# Varying a minibinder against ribosomal protein bS6

The target is the small ribosomal subunit protein bS6 from Spirochaetota, possibly a single domain of it.

Target sequence: MFILDPREELDLLKNSLKELFKENGAEILEEKEMGLRKLAYPIKKRDKGFYYLLNLKSEPSKNEFLKKELNLKEPVMRYIFVNQEK

Starting design: SKIAEIRRILDTESDEEVALRRGVNLLVEVVRRNAVSSILRNYVYLIKSYVDNGNVTFEVGKDGAHLSPVEAALEVLRFLVEGVAEEIAHQ

Predicted complex (target, then binder):
Amino acid sequence: MFILDPREELDLLKNSLKELFKENGAEILEEKEMGLRKLAYPIKKRDKGFYYLLNLKSEPSKNEFLKKELNLKEPVMRYIFVNQEK
Amino acid sequence: SKIAEIRRILDTESDEEVALRRGVNLLVEVVRRNAVSSILRNYVYLIKSYVDNGNVTFEVGKDGAHLSPVEAALEVLRFLVEGVAEEIAHQ
Repeated sequence: MFILDPREELDLLKNSLKELFKENGAEILEEKEMGLRKLAYPIKKRDKGFYYLLNLKSEPSKNEFLKKELNLKEPVMRYIFVNQEK
Repeated sequence: SKIAEIRRILDTESDEEVALRRGVNLLVEVVRRNAVSSILRNYVYLIKSYVDNGNVTFEVGKDGAHLSPVEAALEVLRFLVEGVAEEIAHQ
């Protein structure tokens, strides 16, 4: 789950996220735009964020690299990976 | 409505683990009785699996890097509730 800065070009940002994952061996199974939603508390003086869900099949060995790349993407305000261990 | 009850639990219950468990159990009932997108239903069942078995992990970054697993699960659940409610309302 991603919370994106709504002042950015959202289509470009979503595409950038999907390409980052694809280039690192992840398969995008599903996506859903949750849209603009009010934040429970402000992030970087924003009271709204664009919520974007991805369902991925990814390589565990790439997770640390992907997290480092996401940390550098300024328009990504928050990310939450939900990983099933089986 | 069950959606309204879930919102009330998430807004008023002070014990985060109780709020998460009660909230996700009701949301599972909602997605079983209503047509919702597979991605939302899959996320609901991931949170349920975390609550029941602990076989799910959360990795939170950027603004939320300090969140505990329970806090992360609640954050996800809050947005799933609203996503499910919106899809039901458009049916």

All structures and binding effects here are computational predictions, with no experimental measurements behind them.

The 91-residue binder pairs its strand 1 and adjoining loops with the target's backbone from M77 to E85. Binder helix 3 lies across target E30, K32 and L53, while helix 4 meets target M1, R37 and I80. Each trial changes the baseline, the best design so far.

## Trial 1: F58E and D63Y

Binder F58 rests on target V82, and loop residue D63 forms a salt bridge with target R78. Predicted binding is reduced. E58 still touches V82 and Y63 reaches target Y41 and K44, but the bridge is gone. That loss, or a charge against nonpolar V82, may be responsible.

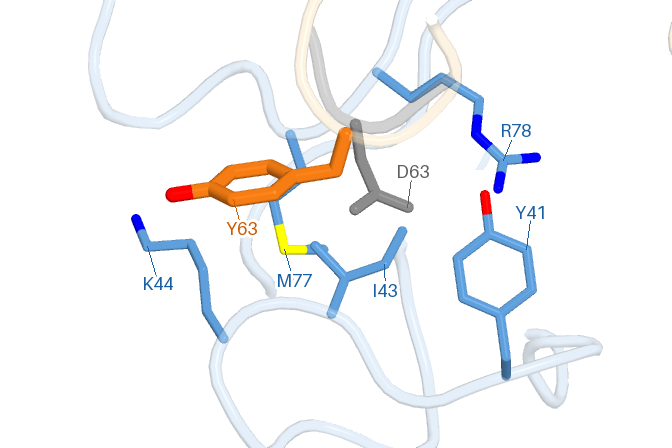
D63Y near target Y41, I43, K44 and R78, with the old side chain gray, the new one orange and target residues blue. In every panel, a dashed line is a polar contact in that particular model; the text counts only contacts that most of the models share.

## Trial 2: S38R and N55Q

Binder S38 hydrogen-bonds to target E30, and binder N55 pairs backbones with target E85. Predicted binding is essentially unchanged, so the baseline stays. R38 contacts E30 without a salt bridge. Q55 adds contact with target K86 and keeps the backbone bond, which probably needs no particular side chain.

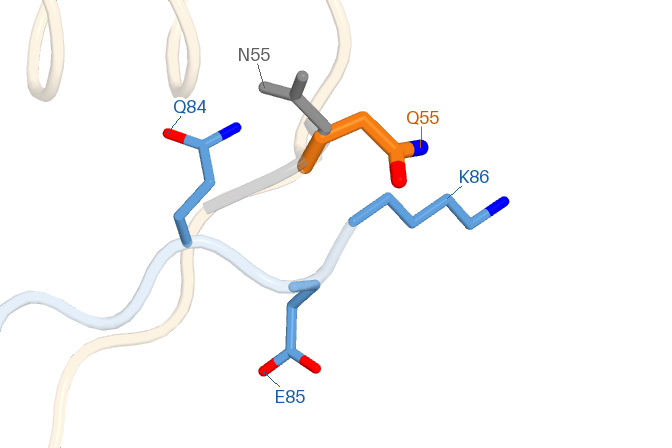
N55Q beside target Q84, E85 and K86.

## Trial 3: G61V and V76A

Binder G61 ends strand 1, bonded to the backbone of target Y79; binder V76 sits against target I80. By the model, this variant is less likely to bind. V61 keeps the bond but presses a side chain against Y79, while A76 only grazes I80. Crowding at one site or underfilling at the other could explain it.

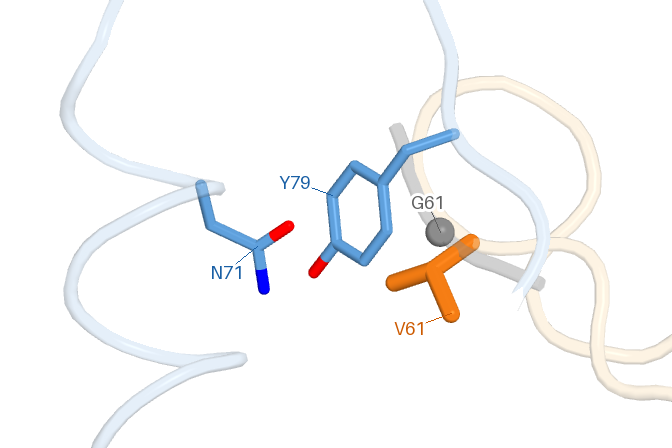
G61V beside target N71 and Y79.

## Trial 4: N25D and F79V

Binder N25, in helix 2, has no lasting target contact. F79, in helix 4, lies against target M1, R37 and Y51. Predicted binding is improved, and both changes enter the baseline. V79 keeps M1 and Y51 and trades R37 for target M34, so a compact hydrophobe may fit better here. D25 remains off the interface, though an indirect contribution is possible.

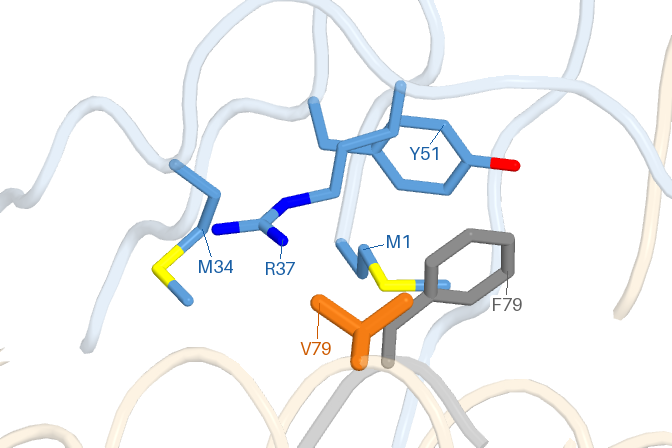
F79V among target M1, M34, R37 and Y51.

## Trial 5: N55E and G61P

Binder N55 and G61 bracket strand 1, bonding to the backbones of target E85 and Y79. Predicted binding is reduced. E55 keeps its bond, but P61 loses the one to Y79, and binder E59 loses packing against target K67 and F81. Proline has no amide hydrogen to donate, making disrupted strand pairing a likely cause.

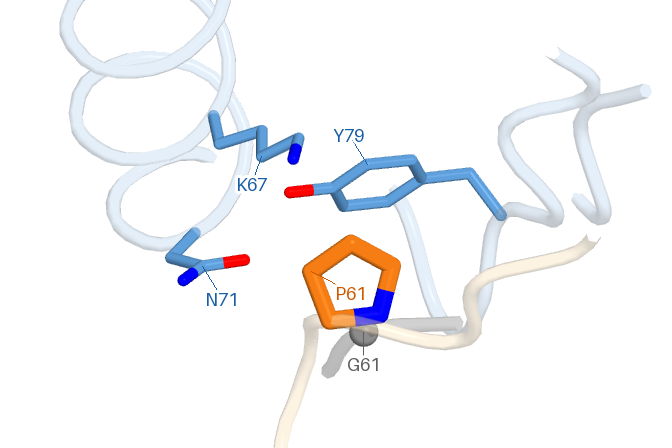
G61P near target K67, N71 and Y79.

## Trial 6: L40F and D63E

Binder L40 lies on target K32 and M34; D63 touches target I43 and pairs backbones with M77. The model finds binding about as likely as before, and neither change is kept. Both replacements preserve these contacts, with F40 also reaching target L53 and E63 adding a backbone bond to target R78. Similar chemistry seems tolerated without being rewarded.

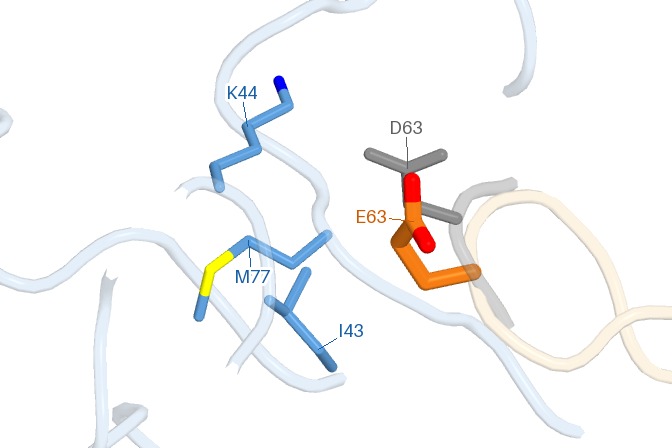
D63E beside target I43, K44 and M77.

## Trial 7: I39Y and N55K

Binder I39 nestles among target E30 to K32 and L53 to N55, while binder N55 bonds to the backbone of target E85. The variant is less likely to bind, by the model. K55 keeps that bond. Y39 loses target E31 and L54, and its helix neighbors S38, N42 and Y43 lose hydrogen bonds to the target, suggesting that the ring unsettles helix 3.

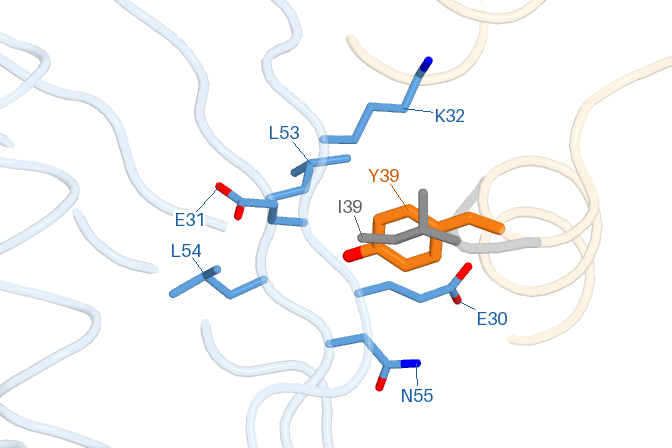
I39Y against target E30, K32, L53 and N55.

## Trial 8: V56E and E59Q

In strand 1, binder V56 brushes target V82 to E85, and E59 has a salt bridge with target K67 and a hydrogen bond to N83. Predicted binding is reduced. E56 lies closer against V82 to Q84, but neutral Q59 loses the bridge and the N83 bond. The missing charge may matter, as may losing a strand-favoring valine.

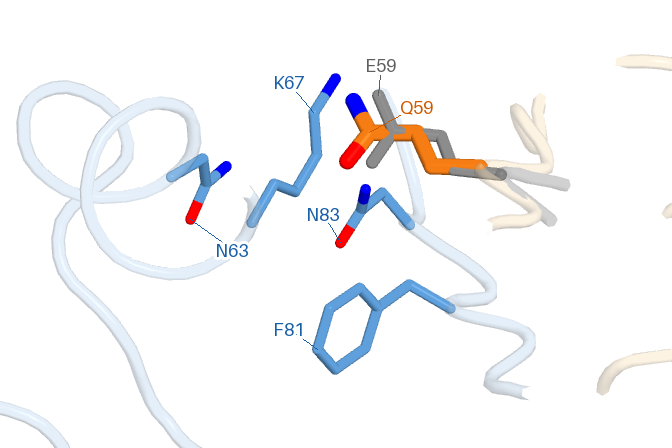
E59Q near target K67, F81 and N83.

## Trial 9: N42R and V76I

Binder N42, in helix 3, hydrogen-bonds to target E30, and binder V76 touches target I80. By the model, this design is more likely to bind, and it becomes the baseline. R42 forms a salt bridge with E30 and rests on target N55. I76 extends to target M1 while keeping I80. Charge pairing and fuller nonpolar packing are both plausible gains, and their shares cannot be separated.

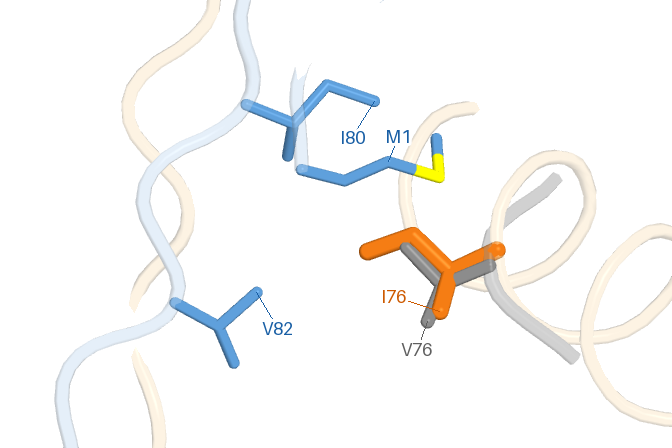
V76I among target M1, I80 and V82.

## Trial 10: N55K and K62I

Binder N55 pairs with target E85. Loop residue K62 hydrogen-bonds to the backbones of target L70, K73 and V76. Predicted binding is greatly reduced, and the model finds no reliable placement for the binder. K55 remained docked in trial 7, so suspicion falls on I62, which lacks the amine that backbone carbonyls can accept bonds from.

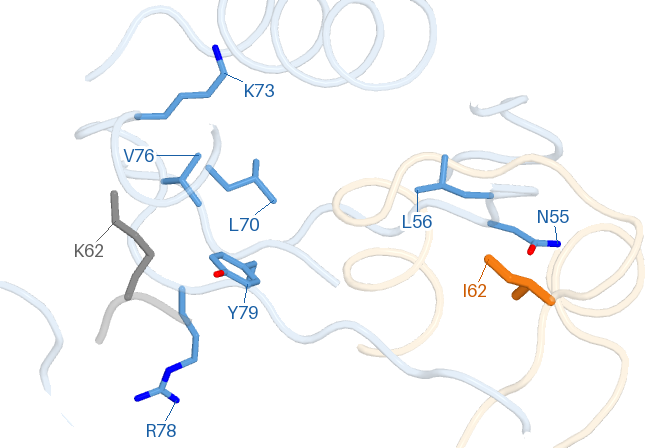
K62I, overlaid on the earlier design's pose, near target L70, K73, V76 and Y79.

## Trial 11: G61I and K62Y

Binder G61 pairs with target Y79, next to K62 and its bonds to the target backbone. The variant is far less likely to bind, by the model, and its position is too uncertain to read contacts. Isoleucine may crowd the strand's end, and tyrosine probably cannot reproduce lysine's bonding.

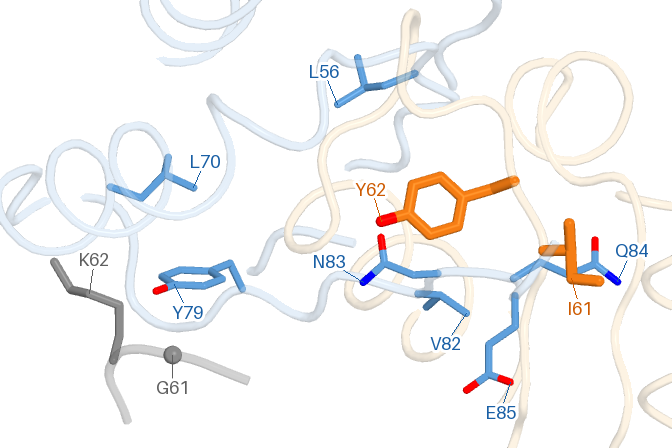
G61I and K62Y, overlaid on the earlier design's pose, with target L56, L70, Y79 and V82.

## Trial 12: S37R and D63E

Binder S37, in a loop, skims target K32, while D63 contacts target I43, M77 and R78. Predicted binding is about the same, and the baseline stands. E63 matches the aspartate's contacts. R37 gains a salt bridge with target E30 but approaches positive K32, so attraction and repulsion may cancel.

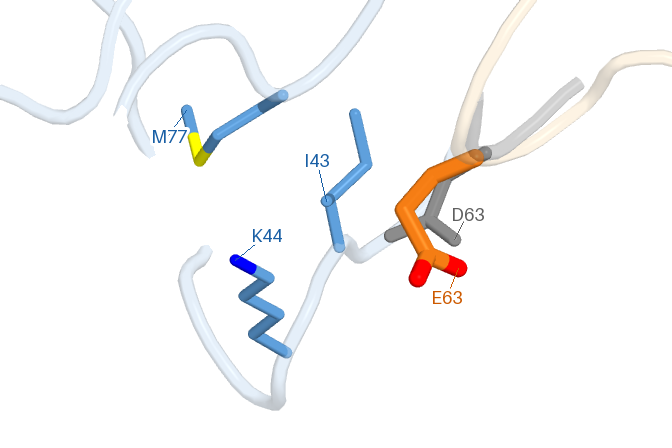
D63E next to target I43, K44 and M77.

## Trial 13: G61W and V79W

Binder G61 adjoins target Y79, and binder V79 fits against target M1, M34 and Y51. Predicted binding is sharply reduced, with no dependable docked structure. Either tryptophan could be too bulky, consistent with the earlier results at both positions.

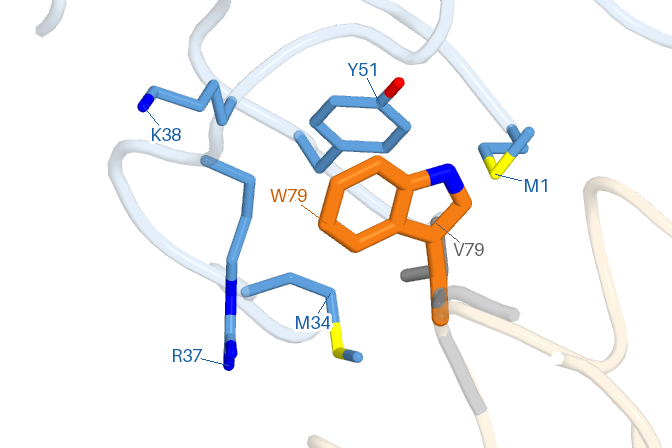
V79W among target M1, M34, R37 and Y51.

## Trial 14: E59D and L67M

Binder E59 bonds with target K67 and N83, and binder L67, in a loop, lightly touches target R78. Predicted binding is effectively unchanged, so neither change carries forward. M67 settles against R78. D59 retains both the salt bridge and the N83 bond that glutamine lost, suggesting that charge matters more than length.

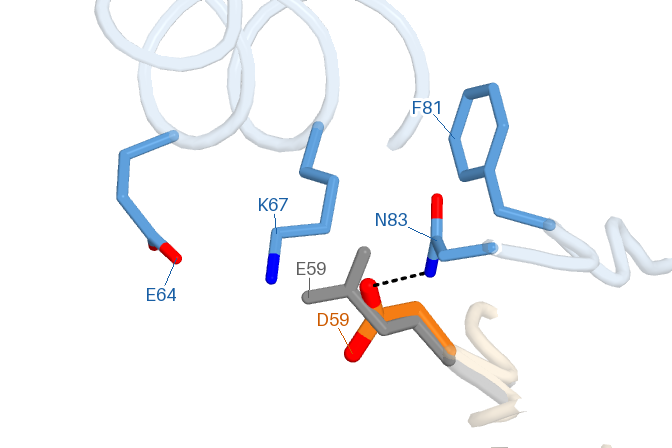
E59D near target E64, K67, F81 and N83.

## Trial 15: L46V and E86Y

Binder L46, in helix 3, spans target V82 and Q84; E86, in helix 4, forms a salt bridge with target R37. The model rates this variant less likely to bind. The shorter V46 no longer reaches Q84, and Y86 makes no persistent target contact. Either loss could account for the decline.

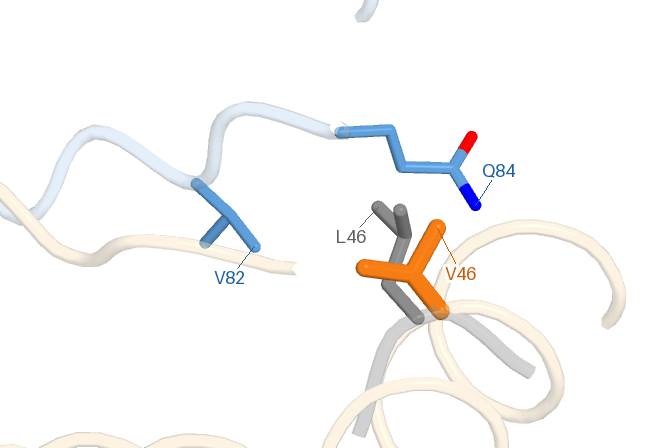
L46V beside target V82 and Q84.

## Trial 16: I39Q and K62L

Binder I39 fills the patch around target K32 and L53, and K62 bonds to the target backbone at L70, K73 and V76. Predicted binding is greatly reduced. Q39 keeps only target E30 and K32. L62 retains the lysine's packing but none of its hydrogen bonds, suggesting that filling this site is insufficient, although Q39 may share responsibility.

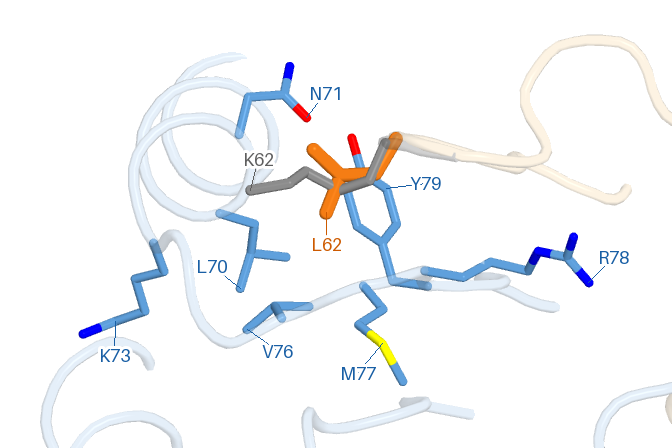
K62L among target L70, N71, K73, V76 and Y79.

## Trial 17: E75P and I76Y

In helix 4, binder E75 forms a salt bridge with target R78, and I76 lies on target M1 and I80. By the model, the variant is much less likely to bind. P75 loses steady contact with the target, and Y76 keeps only M1. Proline may distort the helix as well as removing the charge, and tyrosine may be too large.

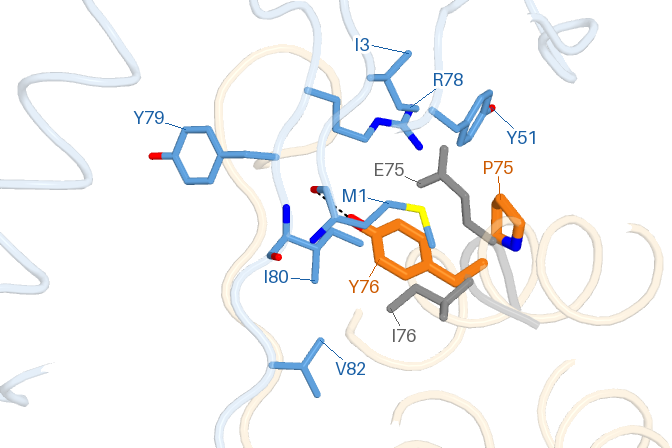
E75P and I76Y near target M1, R78, Y79 and I80.

## What the predictions favor

The best design comes from trial 9 and carries N25D, N42R, V76I and F79V. Its predicted binding is greatly improved over the start, and the model is confident in its interface.

Final design: SKIAEIRRILDTESDEEVALRRGVDLLVEVVRRNAVSSILRRYVYLIKSYVDNGNVTFEVGKDGAHLSPVEAALEILRVLVEGVAEEIAHQ

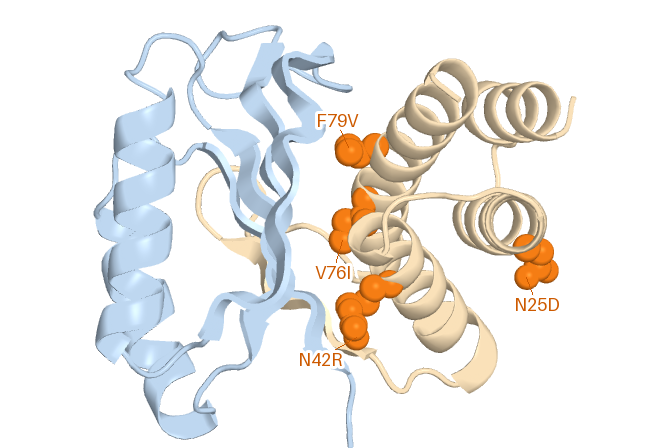
The final complex, with the target pale blue, the binder pale orange and side chains that differ from the start as orange spheres.

Because changes came in pairs, each position's preference is an inference. The predictions favor a binder strand paired with target Y79, F81 and N83, ending in glycine at 61 and followed by lysine at 62 to bond with the target backbone at L70, K73 and V76. Every variant replacing either residue fares worse.

Nonpolar contacts appear to suit moderately sized aliphatic side chains: binder I39 at target L53, L46 at V82, I76 at M1 and I80, and V79 at M1, M34 and Y51. Around them, the model favors complementary charges: binder R42 for target E30, an acid at 59 for K67, E75 for R78 and E86 for R37. Binder positions 37, 38, 40, 55, 63 and 67 tolerate some changes without predicted gain.

The predictions argue against large rings at binder 39, 76 and 79, proline at 61 or 75, and giving up a hydrogen bond or salt bridge merely to add packing.